# Substitutions in a minibinder against an SCP2 domain-containing protein

The target is an SCP2 domain-containing protein from Bacillota.

Target sequence: MTKESIPSAENFFQEYWKDAKTKEDGLAEELCGTLQFDFRPSEDGVFVIRVENGKLLPLERTAVPNPTMSIRVGFPDFYKVKIGEEKFWKLLLFRKVKISGDKSFTKNFAAAGIN

Starting binder sequence: PSPEEERRLLEALARLFQRLEGASAATLQRVADIWTRLHRENAGSELMEMAYDYVRQFVAFKNVELALFPPQ

Predicted structure:
């Protein structure tokens, strides 16, 4: 970790989306849904990954009214979990993160190797 | 629940979640099933509703970890 500074949320999700696009063939052909990352009220804002018929659409910055699954958290905390400097369960117990919607939706991404 | 009851619950959940850090998907499912039963058996308990919500979210976060933070 010592080599990396915290990236901007924009750079993190652009890189995530680009990698995910290369692996979209692993998504079920009928899969549809929206995975929302909600970092508001911070200026990091919202990122939505939309899937239609097993294909990833361009990354969106506008919150959707009824996402399939939404994760609400601060981006710095989210990134700290990624690099092992924080635990999701601690954030959960301090009410700093919340998941809503279909809490199993990300299994579709994991099954395709999208990380 | 009283502040003291909530504090004791959060301490207990912290110990549980720490033990589950490396748990398999099967183990996490068994935990979810146990807590679903406990929730049903304790209908009307405000403390149980809170605990159940935390446990459900914990299990869901393990799925997010696989999608966004894969093992090395």
């Amino acid at each position: 970790m010592t080599k990396e500074s915290i990236p901007s949320a924009e750079n993190f999700f652009q890189e995530y989306w680009k990698d995910a696009k290369t692996k979209e063939d692993g998504l079920a052909e009928e899969l549809c849904g929206t995975l929302q990352f909600d970092f508001r009220p911070s200026e990091d804002g919202v990122f939505v990954i939309r899937v239609e018929n097993g294909k990833l659409l361009p990354l969106e910055r506008t919150a959707v009214p009824n996402p399939t699954m939404s994760i609400r958290v601060g981006f710095p905390d989210f990134y700290k979990v990624k690099i092992g400097e924080e635990k999701f369960w601690k954030l959960l117990l301090f009410r700093k993160v919340k998941i809503s919607g279909d809490k199993s939706f990300t299994k579709n991404f994991a099954a395709a190797g999208i990380n | 629940p009283s502040p003291e009851e909530e504090r004791r619950l959060l301490e207990a959940l912290a110990r549980l979640f720490q033990r589950l850090e490396g748990a398999s998907a099967a183990t996490l499912q068994r935990v979810a099933d146990i807590w679903t039963r406990l929730h049903r058996e304790n209908a009307g308990s405000e403390l149980m509703e809170m605990a159940y919500d935390y446990v459900r979210q914990f299990v869901a976060f393990k799925n997010v970890e696989l999608a966004l933070f894969p093992p090395q």

All structures and binding changes here are computed by a structure prediction model, not measured.

## 1. F17Y

Binder F17, in helix 1, rests against target W89 and L93. What does adding a hydroxyl through F17Y do?

Predicted binding is greatly reduced, and the model cannot place the binder reliably. This hydrophobic patch probably offers a buried hydroxyl neither room nor a hydrogen-bond partner.

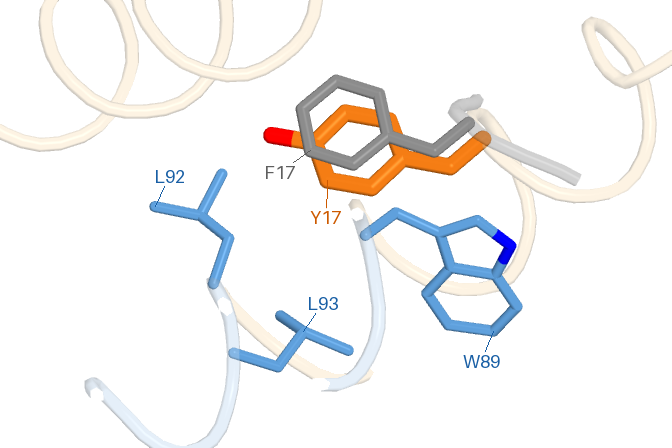
F17Y beside target W89, L92 and L93, with the old side chain gray, the new one orange and target residues blue. Throughout, dashed lines are the polar contacts of just the one model drawn; the description keeps to bonds found in a majority of the models.

## 2. L68I

Binder L68, in helix 3, contacts target Y16, F37 and F78. How does its isomer fare in L68I?

The mutant ranks lower than the starting design. I68 keeps F37 and F78 but misses Y16, while binder F61 and V64 lose target V97 and I71, respectively. Branching nearer the backbone may shorten the side chain's reach into this aromatic cluster.

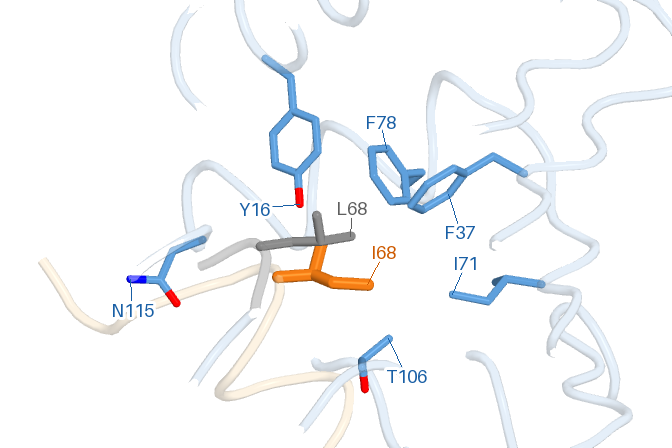
L68I with target Y16, F37, I71 and F78.

## 3. F58D

In helix 3, binder F58 lies against target W89. What follows from F58D?

Predicted affinity falls steeply, and no dependable binding arrangement emerges. Short, charged aspartate likely cannot cover the tryptophan as a phenyl ring does, and it is costly to remove from water.

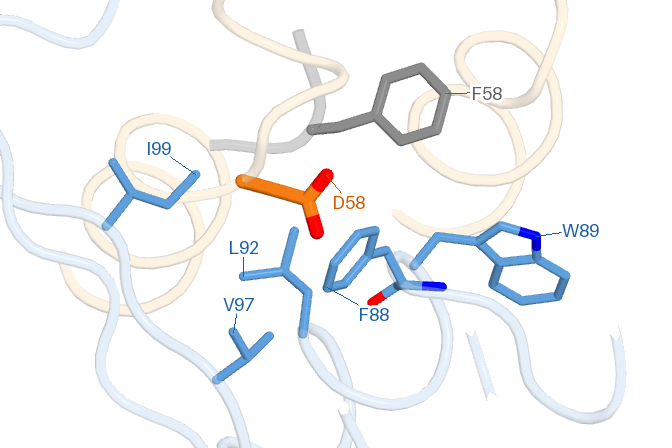
F58D near target F88, W89 and L92.

## 4. E6Y, V64L and L66I

Binder E6, in helix 1, forms a salt bridge with target R95. In helix 3, binder V64 contacts target I71, and binder L66 grazes target N115. What is the joint effect of E6Y, V64L and L66I?

The mutant outperforms the start in silico and becomes the best design so far. The binder shifts: Y6 only brushes target R95, L64 meets target F37 and T106, and I66 meets target A110 and I114. Binder D53 gains a salt bridge to target K98, while binder Y54 loses its hydrogen bond to R95. Helix 3 may sit more snugly, though no single substitution can take the credit.

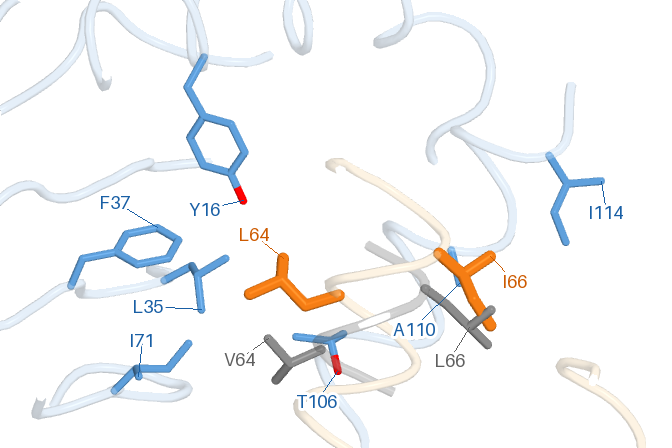
V64L and L66I among target F37, I71, T106, A110 and I114.

## 5. F61K

Binder F61, in helix 3, nestles among target F78, V81, F88 and I99. How does F61K compare?

It ranks far lower than the best design so far, and its placement on the target is uncertain. Lysine presumably brings an unpaired charge into a nonpolar pocket.

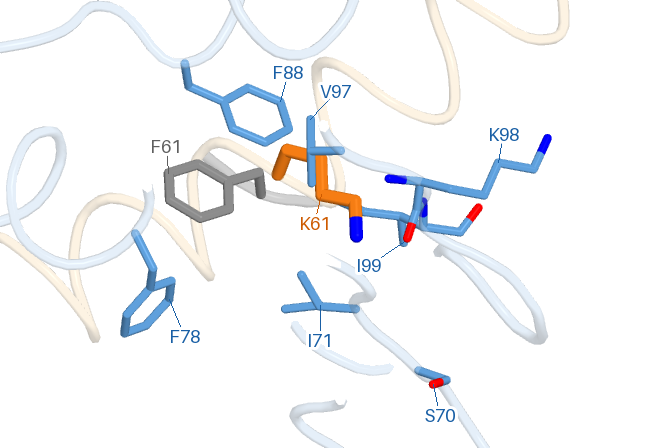
F61K with target F78, F88, V97 and I99.

## 6. A60S

Binder A60, in helix 3, touches target M69, I99 and K103, and its backbone hydrogen-bonds to target T106. What happens with A60S?

The predicted effect is strongly negative. S60 retains only K103, and binder N63 separates from T106. The site seems too tight or too nonpolar for an added hydroxyl.

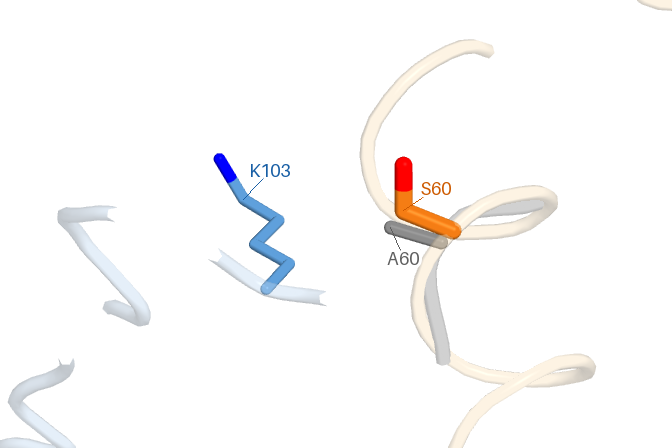
A60S next to target K103.

## 7. F61Y

Binder F61 still contacts target F78, V81, F88 and I99. How does F61Y compare?

Predicted binding is improved, and F61Y joins the best design so far. Y61 sits against V81 and F88. Unlike lysine, tyrosine preserves an uncharged ring, which probably suits the pocket, but the contacts do not explain its advantage over phenylalanine.

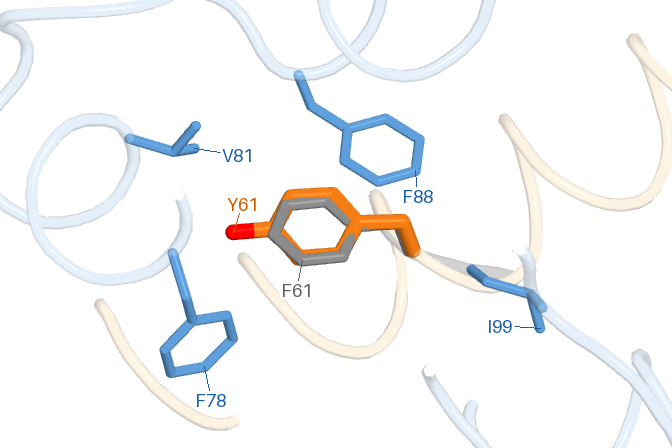
F61Y among target F78, V81, F88 and I99.

## 8. L13K, Y54N and F69L

Binder L13 in helix 1 touches target L93, and binder Y54 in helix 3 touches target L92 and L93. Binder F69, in the tail loop, contacts target F12, F78 and K82. What do L13K, Y54N and F69L do together?

The mutant underperforms by a wide margin in silico, yielding no trustworthy complex. Polar groups facing the target's leucines and the loss of aromatic rings could each contribute, but their effects cannot be separated.

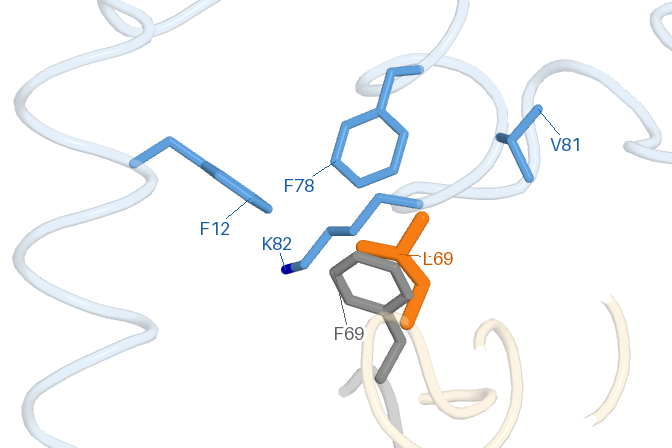
F69L with target F12, F78, V81 and K82.

## 9. F17L, Y61I and E65M

Binder F17 contacts target W89 and L93, binder Y61 contacts target V81 and F88, and binder E65 in helix 3 skims V81. Where does the combination of F17L, Y61I and E65M rank?

It ranks much lower. L17 keeps only W89, I61 meets target F88, V97 and I99, and M65 reaches target F78, K82 and F88. The salt bridge from binder D53 to target K98 disappears. The new contacts may not make up for the missing rings, although no substitution is isolated here.

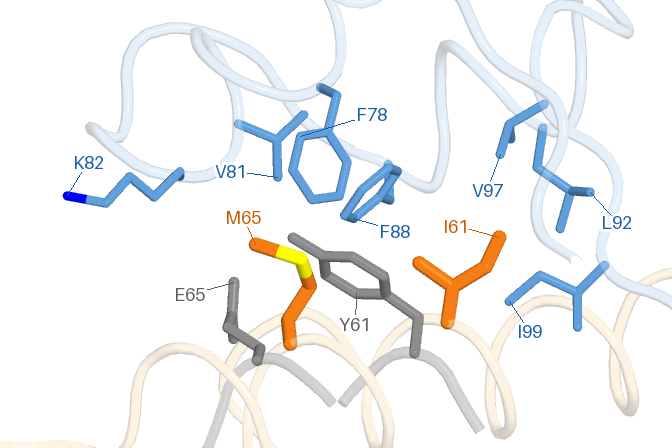
Y61I and E65M with target F78, K82, F88, V97 and I99.

## 10. L64N

Binder L64 presses against target F37 and T106. What does the similarly sized asparagine of L64N do?

Predicted affinity falls sharply. The binder moves, leaving N64 in faint contact with target A110 and N115 and breaking the bridge between binder D53 and target K98. An amide is probably a poor partner for the F37 ring.

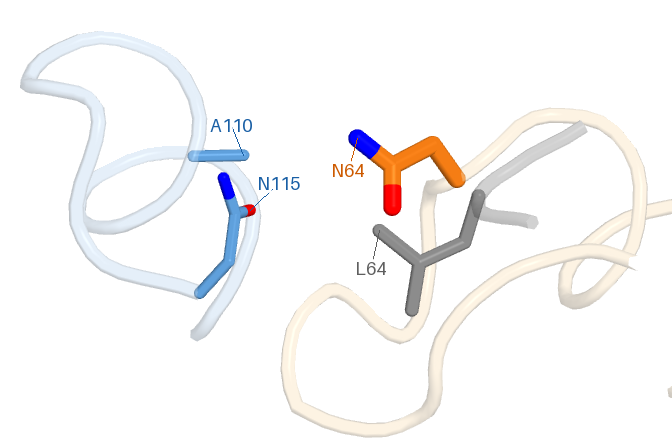
L64N near target A110 and N115.

## 11. L10A, I66Y and P70N

Binder L10 in helix 1 grazes target L93, binder I66 contacts target A110, and binder P70 in the tail rests on target N115. What comes of L10A, I66Y and P70N?

Predicted binding is essentially unchanged, and the substitutions are not kept. A10 still grazes L93, Y66 lightly touches A110 and N115, and N70 has no lasting partner. Binder Y6 gains contact with target R95 and a hydrogen bond to the L93 backbone, while binder D53 pairs with target K103. Gains and losses may cancel.

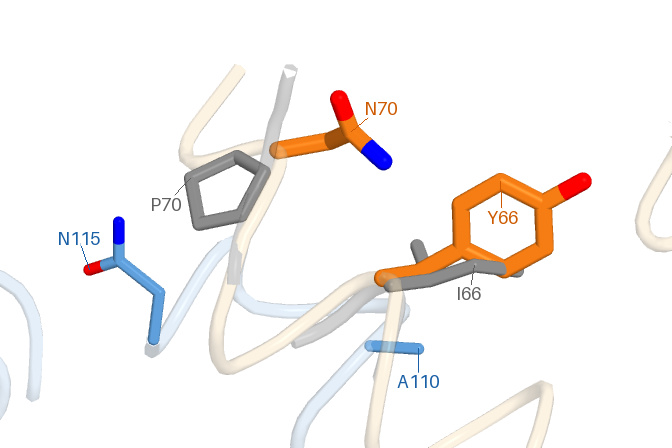
I66Y and P70N with target A110 and N115.

## 12. L10A

Binder L10 makes glancing contact with target L93. What does L10A do alone?

The predicted effect is about neutral, so L10 stays. A10 keeps the light contact, and binder Y6 and D53 gain the same interactions as in the previous mutant. Side-chain bulk here appears dispensable, which suggests that I66Y and P70N are also roughly neutral as a pair.

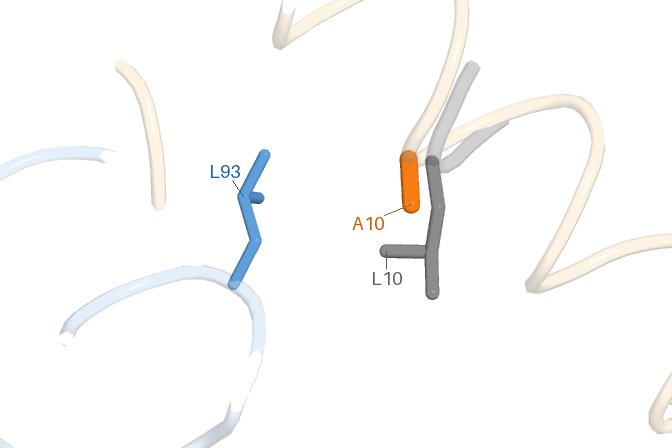
L10A beside target L93.

## 13. E65D

Binder E65 just reaches target V81. How does E65D, with the same charge on a shorter chain, fare?

Predicted binding is much reduced. D65 has no persistent target contact, and binder F17, A60 and N63 lose target L93, M69 and T106, respectively. The original light contact hardly explains this. Aspartate's weaker preference for helices may unsettle helix 3.

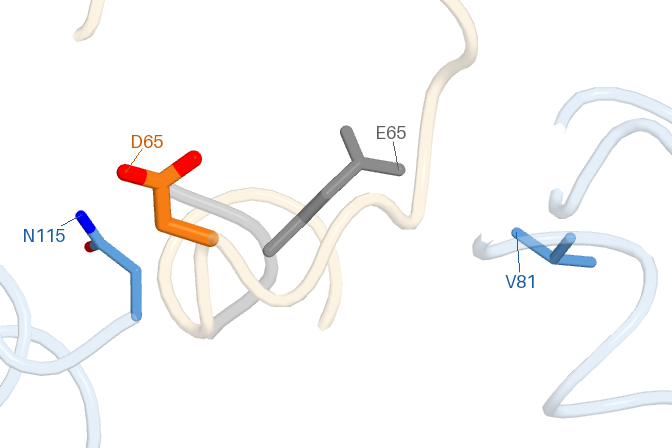
E65D with target V81 and N115.

## 14. E21K

Binder E21, in the loop after helix 1, brushes target K87 and W89. What does reversing its charge with E21K do?

The mutant heavily underperforms in silico. K21 holds no stable contact, binder Q18 loses W89, and binder I66 loses target A110. Repulsion from K87 is a plausible cause, since charges interact without close packing.

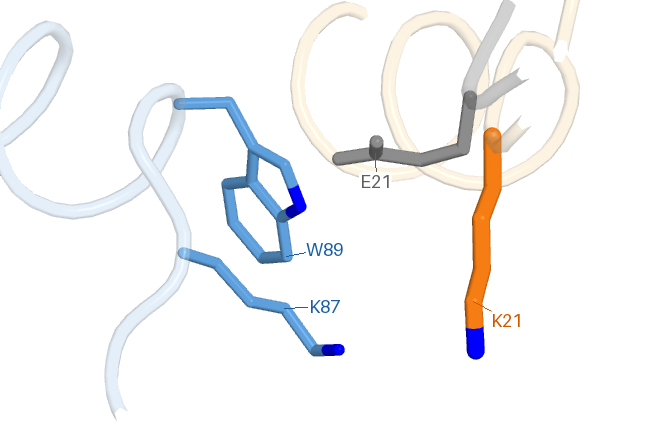
E21K near target K87 and W89.

## 15. F17V

Binder F17 covers target W89 and L93. What is the effect of F17V, which keeps the position nonpolar?

Predicted affinity falls a long way, and the model finds no convincing placement. Valine is probably too short to span the patch. Taken with the tyrosine mutant and the leucine-containing combination, this suggests a preference for a large, wholly nonpolar ring.

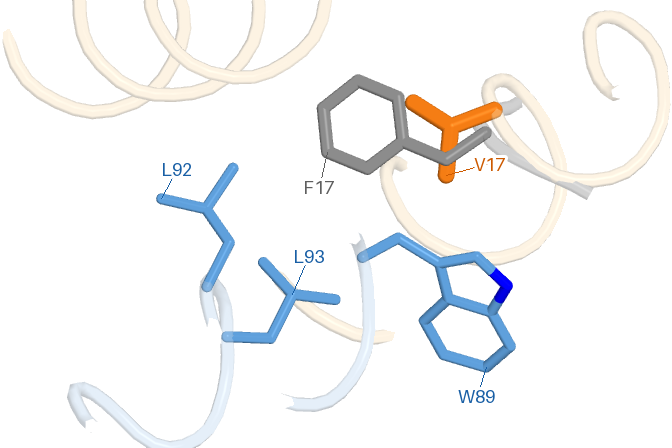
F17V with target W89, L92 and L93.

## 16. L13Y

Binder L13 leans on target L93. How does L13Y fare?

This mutant ranks far lower, with no reliable complex to inspect. Tyrosine may be too bulky or polar for this leucine-to-leucine contact, a reading compatible with the earlier combination containing L13K.

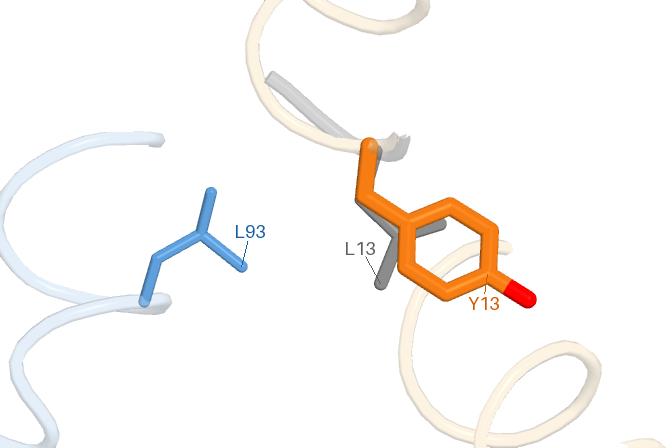
L13Y beside target L93.

## 17. Q57E

Binder Q57, in helix 3, contacts target L92, I99 and K103 and hydrogen-bonds to the I99 backbone. What happens when Q57E keeps its shape but adds a charge?

The predicted effect is large and negative, leaving the binding geometry unresolved. Glutamine's amide can donate a hydrogen bond to a backbone carbonyl, whereas charged glutamate cannot. The substitution likely removes that bond and buries a charge.

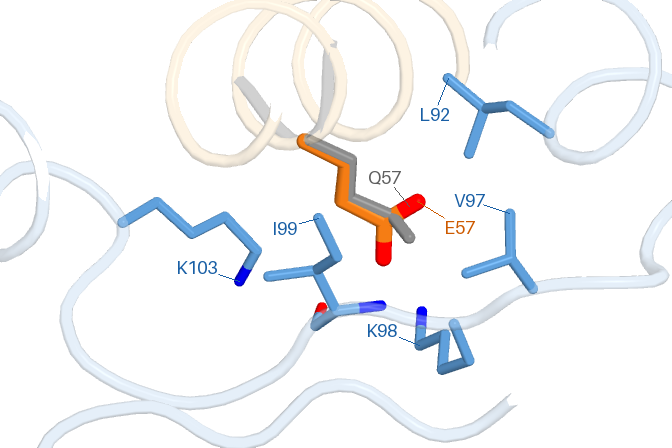
Q57E among target L92, K98, I99 and K103.

## 18. I66V

Binder I66 sits against target A110. What does trimming a carbon through I66V do?

Predicted binding is severely reduced. V66 makes no consistent contact and the binder shifts. Its E21 gains a salt bridge to target K87, but its D53 loses the one to target K98 and its F17 leaves target L93. Since tyrosine is tolerated here in combination, the position may need a minimum reach, though the size of the drop is hard to explain.

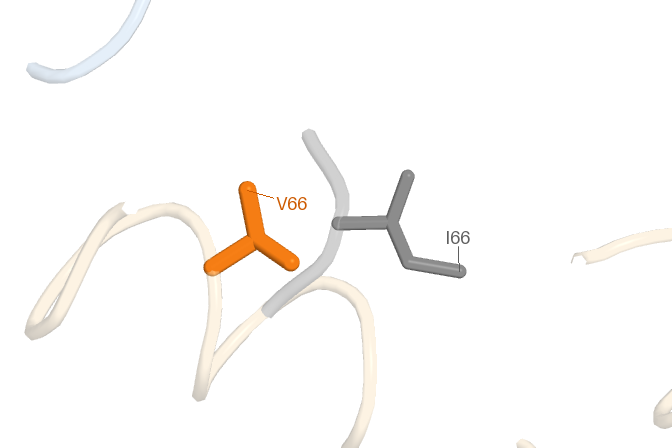
I66V on the binder, with no target residue drawn.

## 19. A67F

Binder A67, in helix 3, contacts target F109 and I114. What does the larger side chain of A67F do?

Predicted affinity rises, and the substitution is kept. F67 contacts target A20, K23, L27, L56, F109, A112 and G113, and its backbone hydrogen-bonds to K23. Binder Y61 gains target F78, while binder L68 trades target Y16 for I49. The ring appears to fill a largely hydrophobic cavity that alanine leaves open.

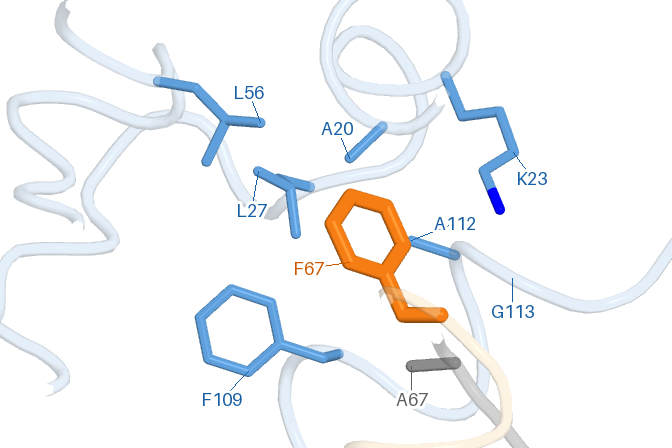
A67F with target A20, K23, L27, L56, F109, A112 and G113.

## What this target wants from a binder

The best design overall carries E6Y, F61Y, V64L, L66I and A67F. It ranks far higher than the start, and its interface is confidently predicted.

Final binder sequence: PSPEEYRRLLEALARLFQRLEGASAATLQRVADIWTRLHRENAGSELMEMAYDYVRQFVAYKNLEIFLFPPQ

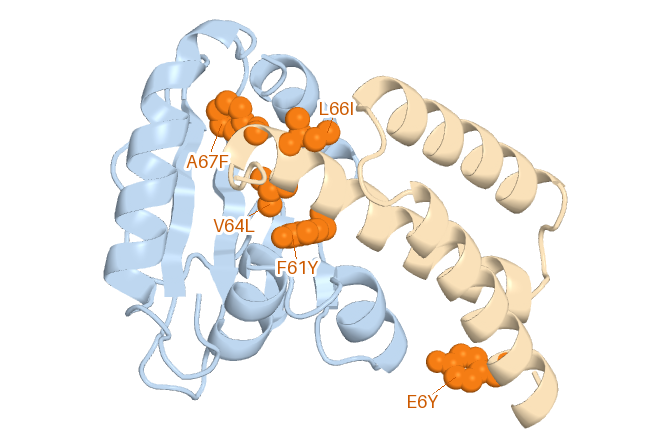
The whole final complex, with the target pale blue, the binder pale orange and side chains that differ from the start as orange spheres.

The predictions favor large hydrophobic side chains along binder helix 3. These are an aromatic ring at 58 against target W89, tyrosine at 61 against target F78 and F88, leucines at 64 and 68 around target F37, and phenylalanine at 67 in the cavity by target L27 and F109. In the tail, binder F69 extends this face toward target F12, F13 and Y16, though it is never tested alone.

In helix 1, the predictions favor binder L13 and F17 over the target patch formed by W89 and L93. They also favor keeping binder Q57 for its hydrogen bond to the target backbone, a small alanine at binder position 60, glutamates at 21 and 65, and something larger than valine at 66. Binder position 10 tolerates alanine.

Changes to avoid on the binder, by these predictions, are charges at 57, 58 or 61, a polar residue at 64, a positive charge at 21, and shorter side chains at 17, 65 or 66. Conservative substitutions need judging site by site: an added hydroxyl improves predicted binding at 61 but greatly reduces it at 17 and 60.